Client: The target is the phosphocarrier protein HPr from Planctomycetota.

Target sequence: MSAAIQHCVVVVKNPEGLHMRPADKLVRTAASFQCQIELERAGQVADCRSILSLLTLAATQGSELILRAQGPDADQAVQAISHLFESQFDEPSAAPG

Starting minibinder sequence: MLPNLSKKEFEETKARVPKSLAREFKMRRKAHIESGDEKQLRELEAAFENFVKDYYLYLKEQQ

Co-folded model of the target and the binder:
């Protein structure tokens, strides 16, 4: 039984930030794993299983977050959620950079 | 991006949000009031308000 904590930095790349629709996708993705999953922004911690918690982060485009997962499938959870951030939650990207 | 809703529009939309979300908001709000976490209470209330405004747009898209 793994108790390892996995963590990485993710960046909000989608133009409208971590609003309701990306937060919903994050919650649904997190629900498929057995580990505890959190995001932290500027010292504020959000449970990835709560859409209200995620929205409280108020993460805009360019925000850097610390993604933490702890549990038996933490590696898979970090990879899946990092991919969501990298793909901008499948929203159209118009970012000039 | 979020709309400025009239008081009537906001209250009507708030009444239609998913019941589980409304219950979570009430539970978290009560906990923050009891512990005196005024900053977290304000942040929770702002997040819920923004959710309601987003939800209004979602409902319009369903029509």
């Amino acid at each position: 039984m793994s108790a390892a904590i996995q963590h990485c930095v993710v960046v909000v790349k989608n133009p409208e930030g971590l609003h309701m629709r990306p937060a919903d996708k994050l919650v649904r993705t997190a629900a498929s794993f057995q580990c505890q999953i959190e995001l932290e922004r500027a010292g504020q911690v959000a449970d990835c299983r709560s859409i209200l918690s995620l929205l409280t982060l108020a993460a805009t485009q360019g925000s850097e977050l610390i993604l933490r997962a702890q549990g038996p499938d933490a590696d898979q959870a970090v990879q899946a959620i990092s991919h969501l951030f990298e793909s901008q939650f499948d929203e159209p990207s118009a970012a000039p950079g | 991006m979020l709309p400025n809703l009239s008081k009537k529009e906001f209250e009507e939309t708030k009444a239609r949000v998913p019941k589980s979300l409304a219950r979570e908001f009430k539970m978290r709000r009560k906990a923050h009031i009891e512990s005196g976490d005024e900053k977290q209470l304000r942040e929770l209330e702002a997040a819920f308000e923004n959710f309601v405004k987003d939800y209004y747009l979602y409902l319009k898209e369903q029509q």

Consultant: Every structure and outcome here is a computed prediction, with no experiment to confirm it.

Client: Evaluate Arg28Lys/Phe51Met in the binder: better, worse or equivalent?

Consultant: A far worse binder, by prediction. In the starting design, our parent, Arg28 hydrogen-bonds to target Ser50, and Phe51 rests against target Met20 and Leu55. The variant has no reliable bound arrangement. Losing the aromatic ring may matter, but the two changes cannot be separated.

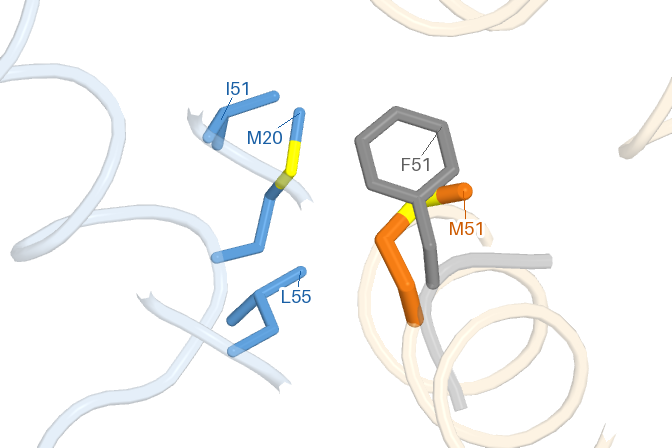
Phe51Met, with the old side chain in gray, the new one in orange and target Met20, Ile51 and Leu55 in blue. Only one of the repeated predictions is pictured each time, with dashes for its possible hydrogen bonds; the discussion ignores those that don't recur across predictions.

Client: Can the Met1Asn/Glu61Tyr variant out-bind the parent?

Consultant: No, it is predicted to fall far short. The parent's Met1 lies against target Glu16, and its Glu61 forms a salt bridge with target Arg21. Neutral tyrosine cannot supply that charge pair, which may help explain why the variant has no clear placement.

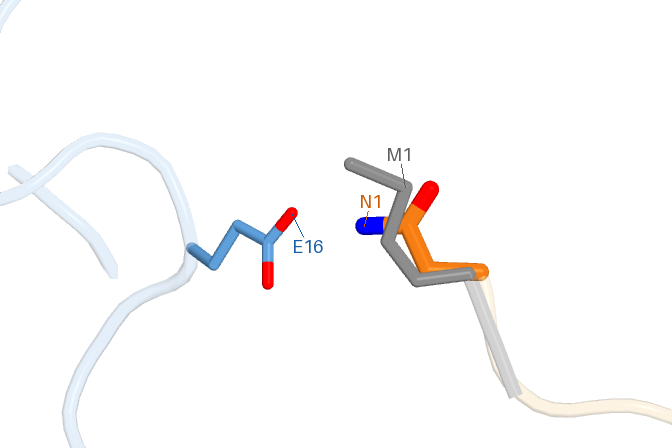
Met1Asn, overlaid on the parent's pose, near target Glu16.

Client: Does Phe25Met/Tyr55Ile reduce the binder's hold on the target?

Consultant: Yes, the modelled hold is greatly reduced, and the docking becomes uncertain. Binder Phe25 only grazes target Leu52, as binder Tyr55 does target Met20, so these contacts alone don't explain so large a loss.

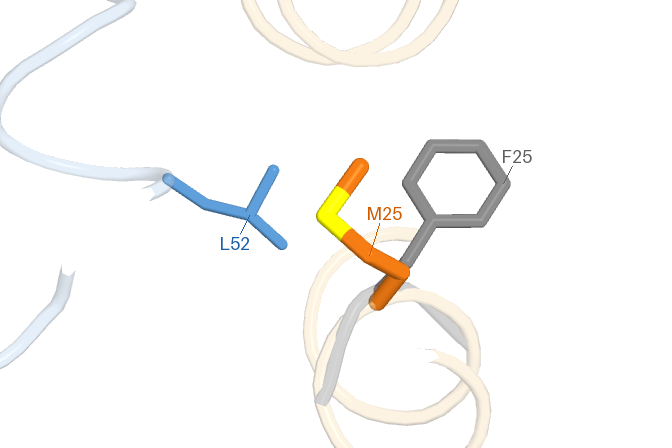
Phe25Met, superimposed on the parent's pose, with target Leu52.

Client: Can you tell me whether Phe25Asp/Phe51Leu damages the interface?

Consultant: Yes, predicted binding suffers badly, and no trustworthy complex emerges. Aspartate would put a charge near the target's nonpolar Leu52, while leucine offers less surface than phenylalanine to target Met20 and Leu55. Either could be responsible.

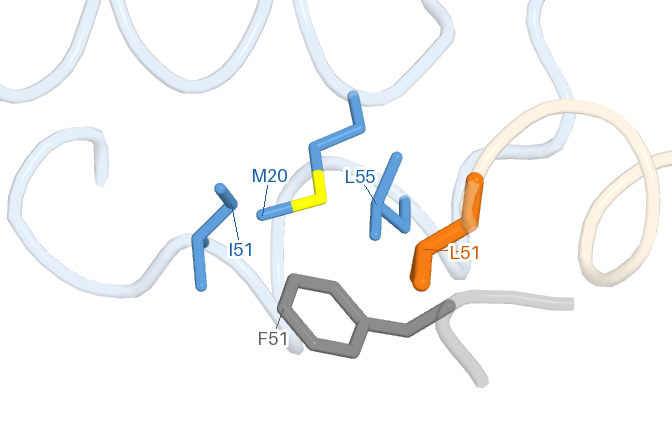
Phe51Leu with target Met20, Ile51 and Leu55.

Client: Determine whether binding rises after Glu24Asn/Phe48Ile.

Consultant: No, computed binding falls. The parent's Glu24 hydrogen-bonds to target Ser50 and, like its Phe48, touches target Leu52. Both replacements are shorter and may not reach as well, though the variant's position is too uncertain to tell.

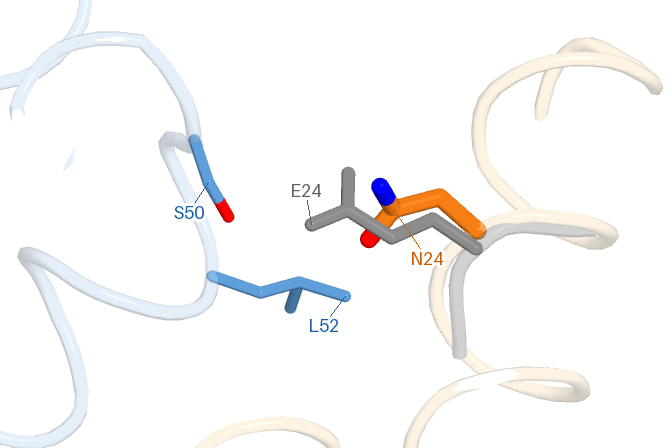
Glu24Asn, overlaid on the parent's pose, with target Ser50 and Leu52.

Client: Is Met1Ser/Phe51Tyr a better binder, a worse one or equivalent?

Consultant: A far better binder in the prediction, and it becomes the parent. Binder Ser1 only brushes target Glu16, where methionine packed. Tyr51, on the binder's third helix, keeps the contacts with target Met20 and Leu55 and adds target Ile51. A ring with a little more reach plausibly covers this patch better, though the serine may share the credit.

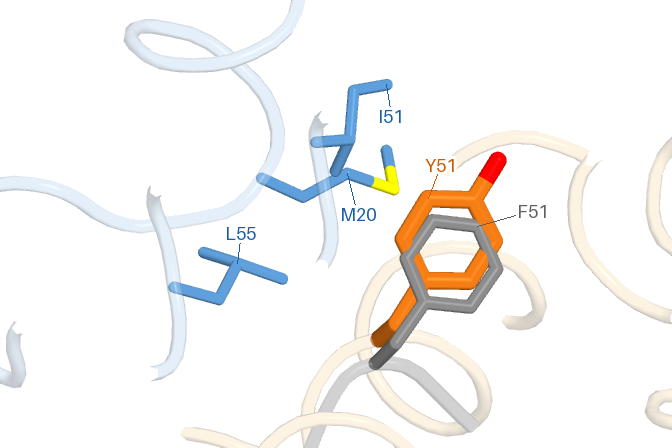
Phe51Tyr with target Met20, Ile51 and Leu55.

Client: Can Ser1Arg/Asp54Trp out-bind this parent?

Consultant: No, it is expected to fall well short, with no dependable binding mode. Binder Ser1 sits lightly by target Glu16, and binder Asp54 lies against target Met20. Both replacements are much bulkier, and tryptophan may crowd that methionine.

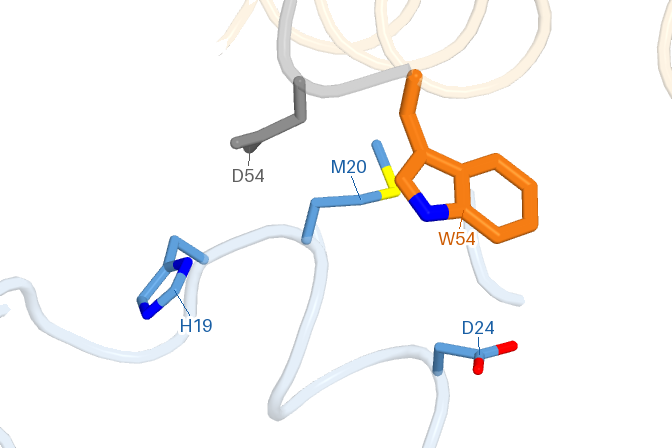
Asp54Trp with target His19, Met20 and Asp24.

Client: Does Leu21Met/Ala47Ser loosen the binder's hold?

Consultant: Yes, the predicted hold is much weaker, and the placement is unresolved. The parent's Leu21 meets target Ile51 and Leu52, while its Ala47 nestles against target Leu55 and Thr56. Burying a serine hydroxyl could be costly, as could fixing a flexible methionine in place.

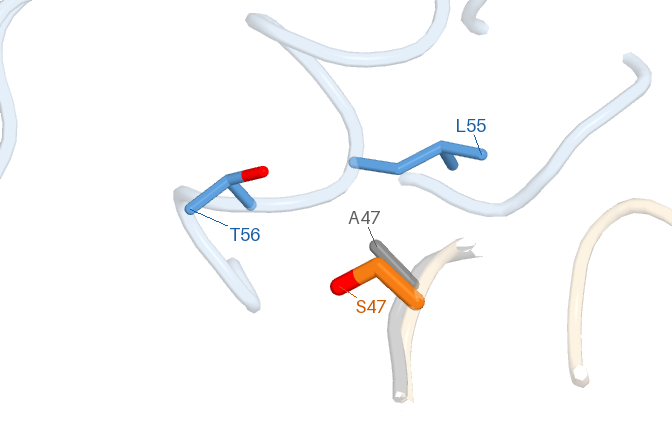
Ala47Ser, laid onto the parent's pose, with target Leu55 and Thr56.

Client: Would Arg28Met/Gln40Glu damage the interface?

Consultant: No, it is predicted to benefit binding, and both changes carry forward. In this parent, Arg28 only skims target Ser50 and Ser53, whereas Met28 settles against target Leu52, a natural partner for a nonpolar chain. Binder position 40 has no steady contact before or after, and binder Leu21 loses its contact with target Ile51. The methionine is the likelier cause, but no variant isolates it.

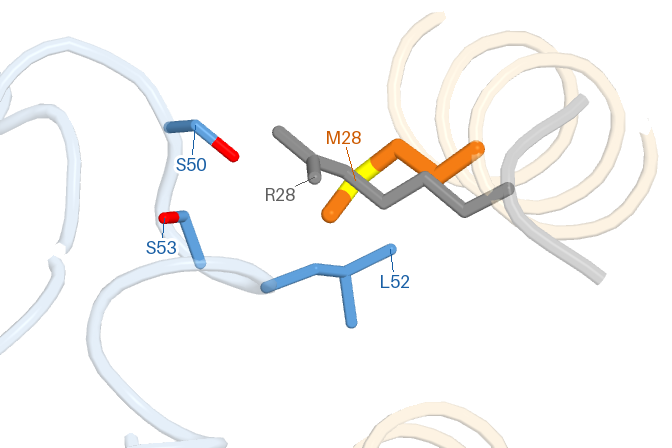
Arg28Met with target Ser50, Leu52 and Ser53.

Client: Determine whether binding rises with Glu24Asp/Leu44Ile.

Consultant: No, modelled binding falls. Binder Asp24 still hydrogen-bonds to target Ser50, and binder Ile44 touches target Leu52 just as leucine does. With the same partners retained, the contacts don't account for the decline.

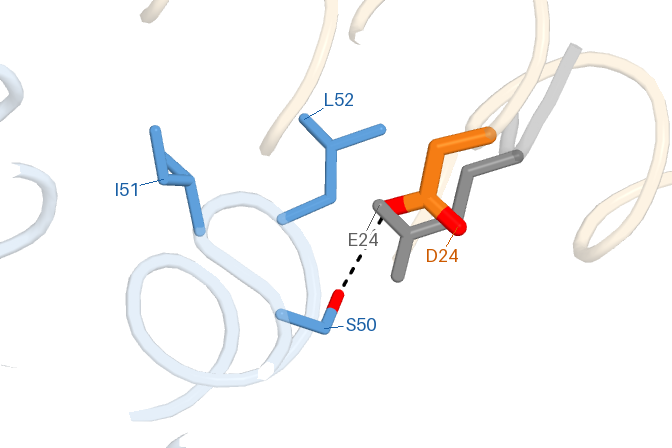
Glu24Asp with target Ser50, Ile51 and Leu52.

Client: Evaluate Ala47Asn/Asp54Val: better, worse or equivalent?

Consultant: Far worse, by prediction, with no convincing docked position. Asparagine may be too large or polar for the spot that binder Ala47 fills beside target Leu55 and Thr56. Valine, replacing the aspartate next to target Met20, is also a relatively poor helix former.

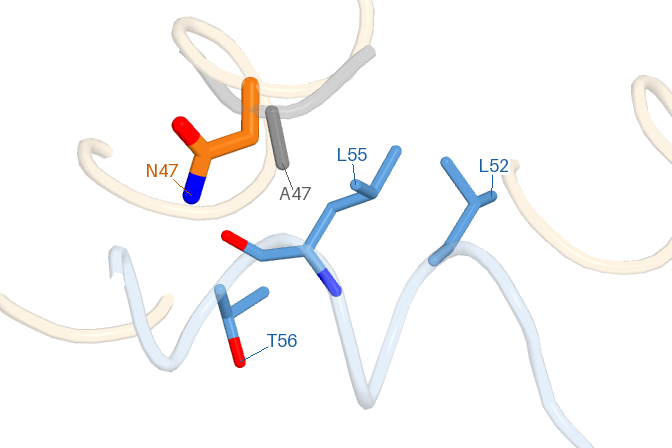
Ala47Asn, overlaid on the parent's pose, with target Leu52, Leu55 and Thr56.

Client: Can the Leu21Val/Glu61Trp variant out-bind the parent?

Consultant: No, its computed binding falls far short. Binder Leu21 presses on target Leu52, but the shorter valine only grazes that residue and target Ile51. Binder Trp61 gives up the salt bridge to target Arg21 and finds no lasting contact. Both losses may contribute.

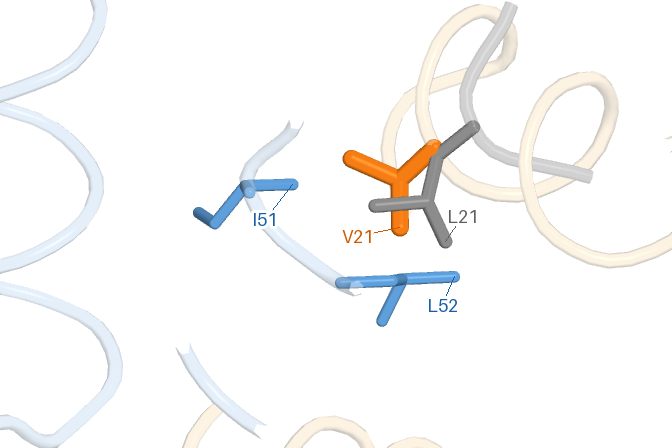
Leu21Val with target Ile51 and Leu52.

Client: Does Glu24Lys/Glu61Asp weaken the hold on the target?

Consultant: Yes, the expected hold drops sharply, and the binder cannot be placed reliably. Lysine cannot accept a hydrogen bond from target Ser50 as glutamate can. Aspartate keeps the charge that pairs with target Arg21 but may lack the reach.

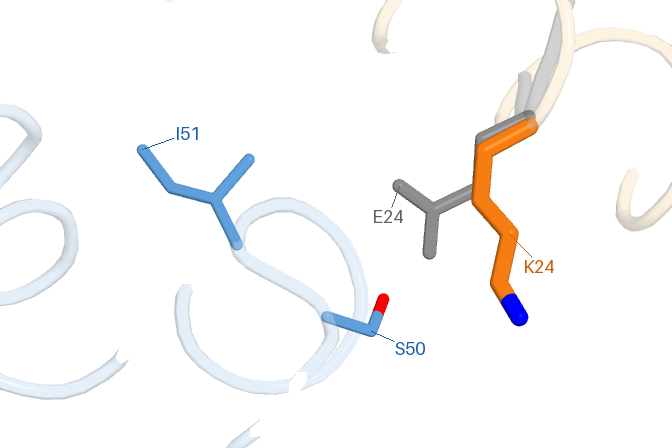
Glu24Lys, superimposed on the parent's pose, with target Ser50 and Ile51.

Client: Can you tell me whether Glu43Leu harms the interface?

Consultant: No, predicted binding benefits greatly, and this variant becomes the parent. Binder Glu43 hydrogen-bonds to target Gln44, while leucine lies against both target Gln44 and Thr56. Binder Glu40 now supplies a hydrogen bond to that glutamine. This single change earns the credit, probably because it adds packing while a neighbor takes over the polar role.

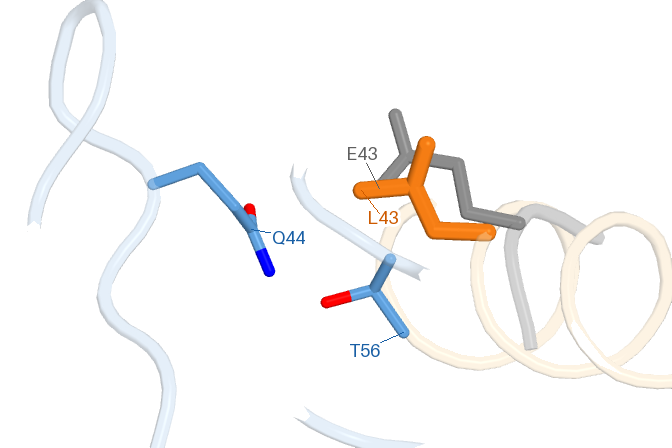
Glu43Leu with target Gln44 and Thr56.

Client: Does binding rise after Tyr51His?

Consultant: No, it falls steeply in the prediction, leaving no credible bound structure. Binder Tyr51 spans target Met20, Ile51 and Leu55. Histidine's smaller, more polar ring seems a poor match for that hydrophobic patch, and here no second change shares the blame.

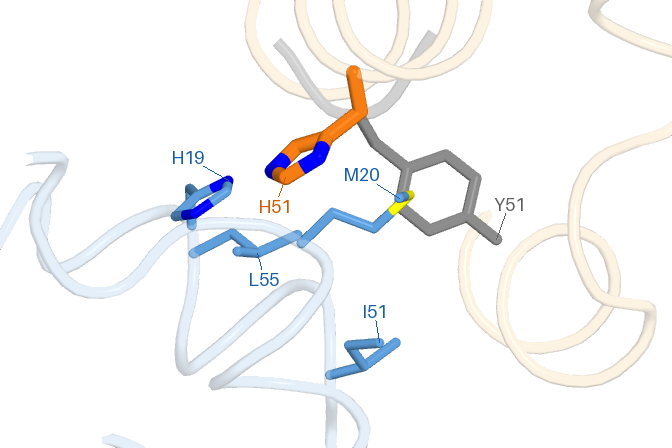
Tyr51His with target His19, Met20, Ile51 and Leu55.

Client: Is Asp54Ser better, worse or equivalent?

Consultant: A worse binder, as modelled. The parent's Asp54 touches target Met20 and hydrogen-bonds to its backbone. Serine keeps the touch but loses the bond, and binder Tyr55 also stops packing against that methionine. The carboxylate appears to help anchor this end of the helix.

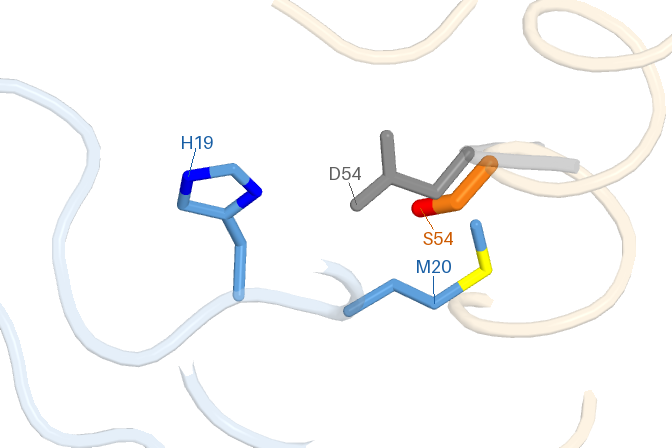
Asp54Ser with target His19 and Met20.

Client: Can Phe25Gln/Tyr55Asp out-bind the parent?

Consultant: No, it is predicted to fall far below it, with no settled placement. In this parent, Phe25 rests on target Leu52 and Tyr55 on target Met20. Trading both rings for smaller polar groups probably strips cover from those nonpolar side chains.

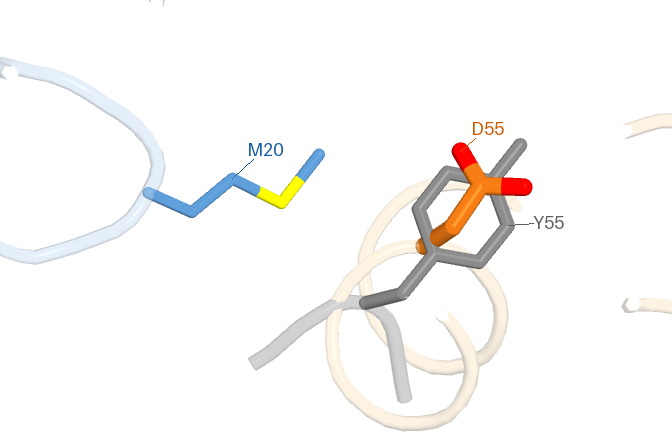
Tyr55Asp with target Met20.

Client: Does Leu44Gln/Phe48Leu reduce the binder's hold?

Consultant: Yes, the computed hold is much reduced, and the bound geometry is unclear. Binder Leu44 and Phe48 both sit against target Leu52. Making one polar and the other smaller may spoil the pocket around it.

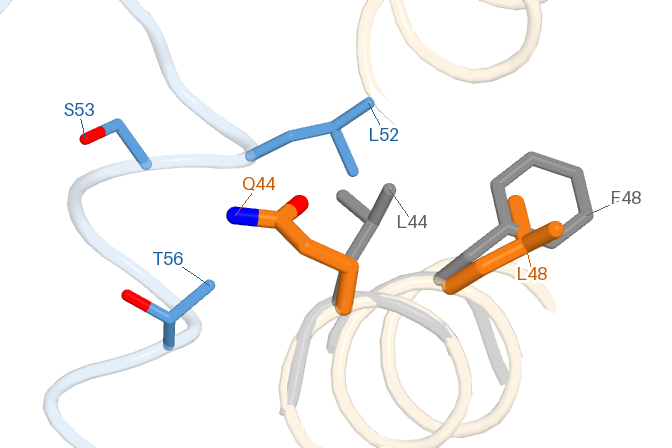
Leu44Gln/Phe48Leu, laid onto the parent's pose, with target Leu52, Ser53 and Thr56.

Client: Which design ranks best overall?

Consultant: The one carrying Met1Ser/Arg28Met/Gln40Glu/Glu43Leu/Phe51Tyr. Its predicted binding is far better than the starting design's, and its interface is modelled with confidence.

Its sequence: SLPNLSKKEFEETKARVPKSLAREFKMMRKAHIESGDEKELRLLEAAFENYVKDYYLYLKEQQ

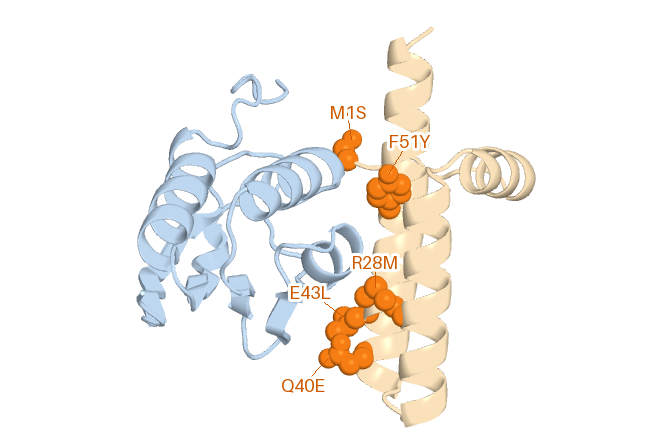
The whole final complex, with the target in pale blue, the binder in pale orange and the side chains that differ from the start as orange spheres.

Client: What does this target want from a binder?

Consultant: The predictions favor nonpolar cover over two neighboring areas. Target Leu52 is surrounded by binder Leu21, Phe25 and Met28 from the second helix, and Leu44 and Phe48 from the third. Target Met20 takes the aromatic rings of binder Tyr51, Tyr55 and Tyr58, with Tyr51 also reaching target Ile51 and Leu55. Alongside, the favored binder has a small Ala47 against target Leu55 and Thr56, and a nonpolar Leu43 against target Gln44 and Thr56.

Around that core, they favor acidic binder side chains with specific partners: Glu24 with target Ser50, Glu40 with target Gln44, Asp54 with the backbone of target Met20, and Glu61 with target Arg21. The backbone of binder Ser1 also hydrogen-bonds to target Glu16.

The clearest predicted preferences come from single changes in the binder: leucine over glutamate at 43, tyrosine over histidine at 51, and aspartate over serine at 54. The paired changes argue, less specifically, against shrinking the core side chains or making them polar, adding bulk at 47 or 54, and shortening the glutamates at 24 and 61 or removing their negative charge.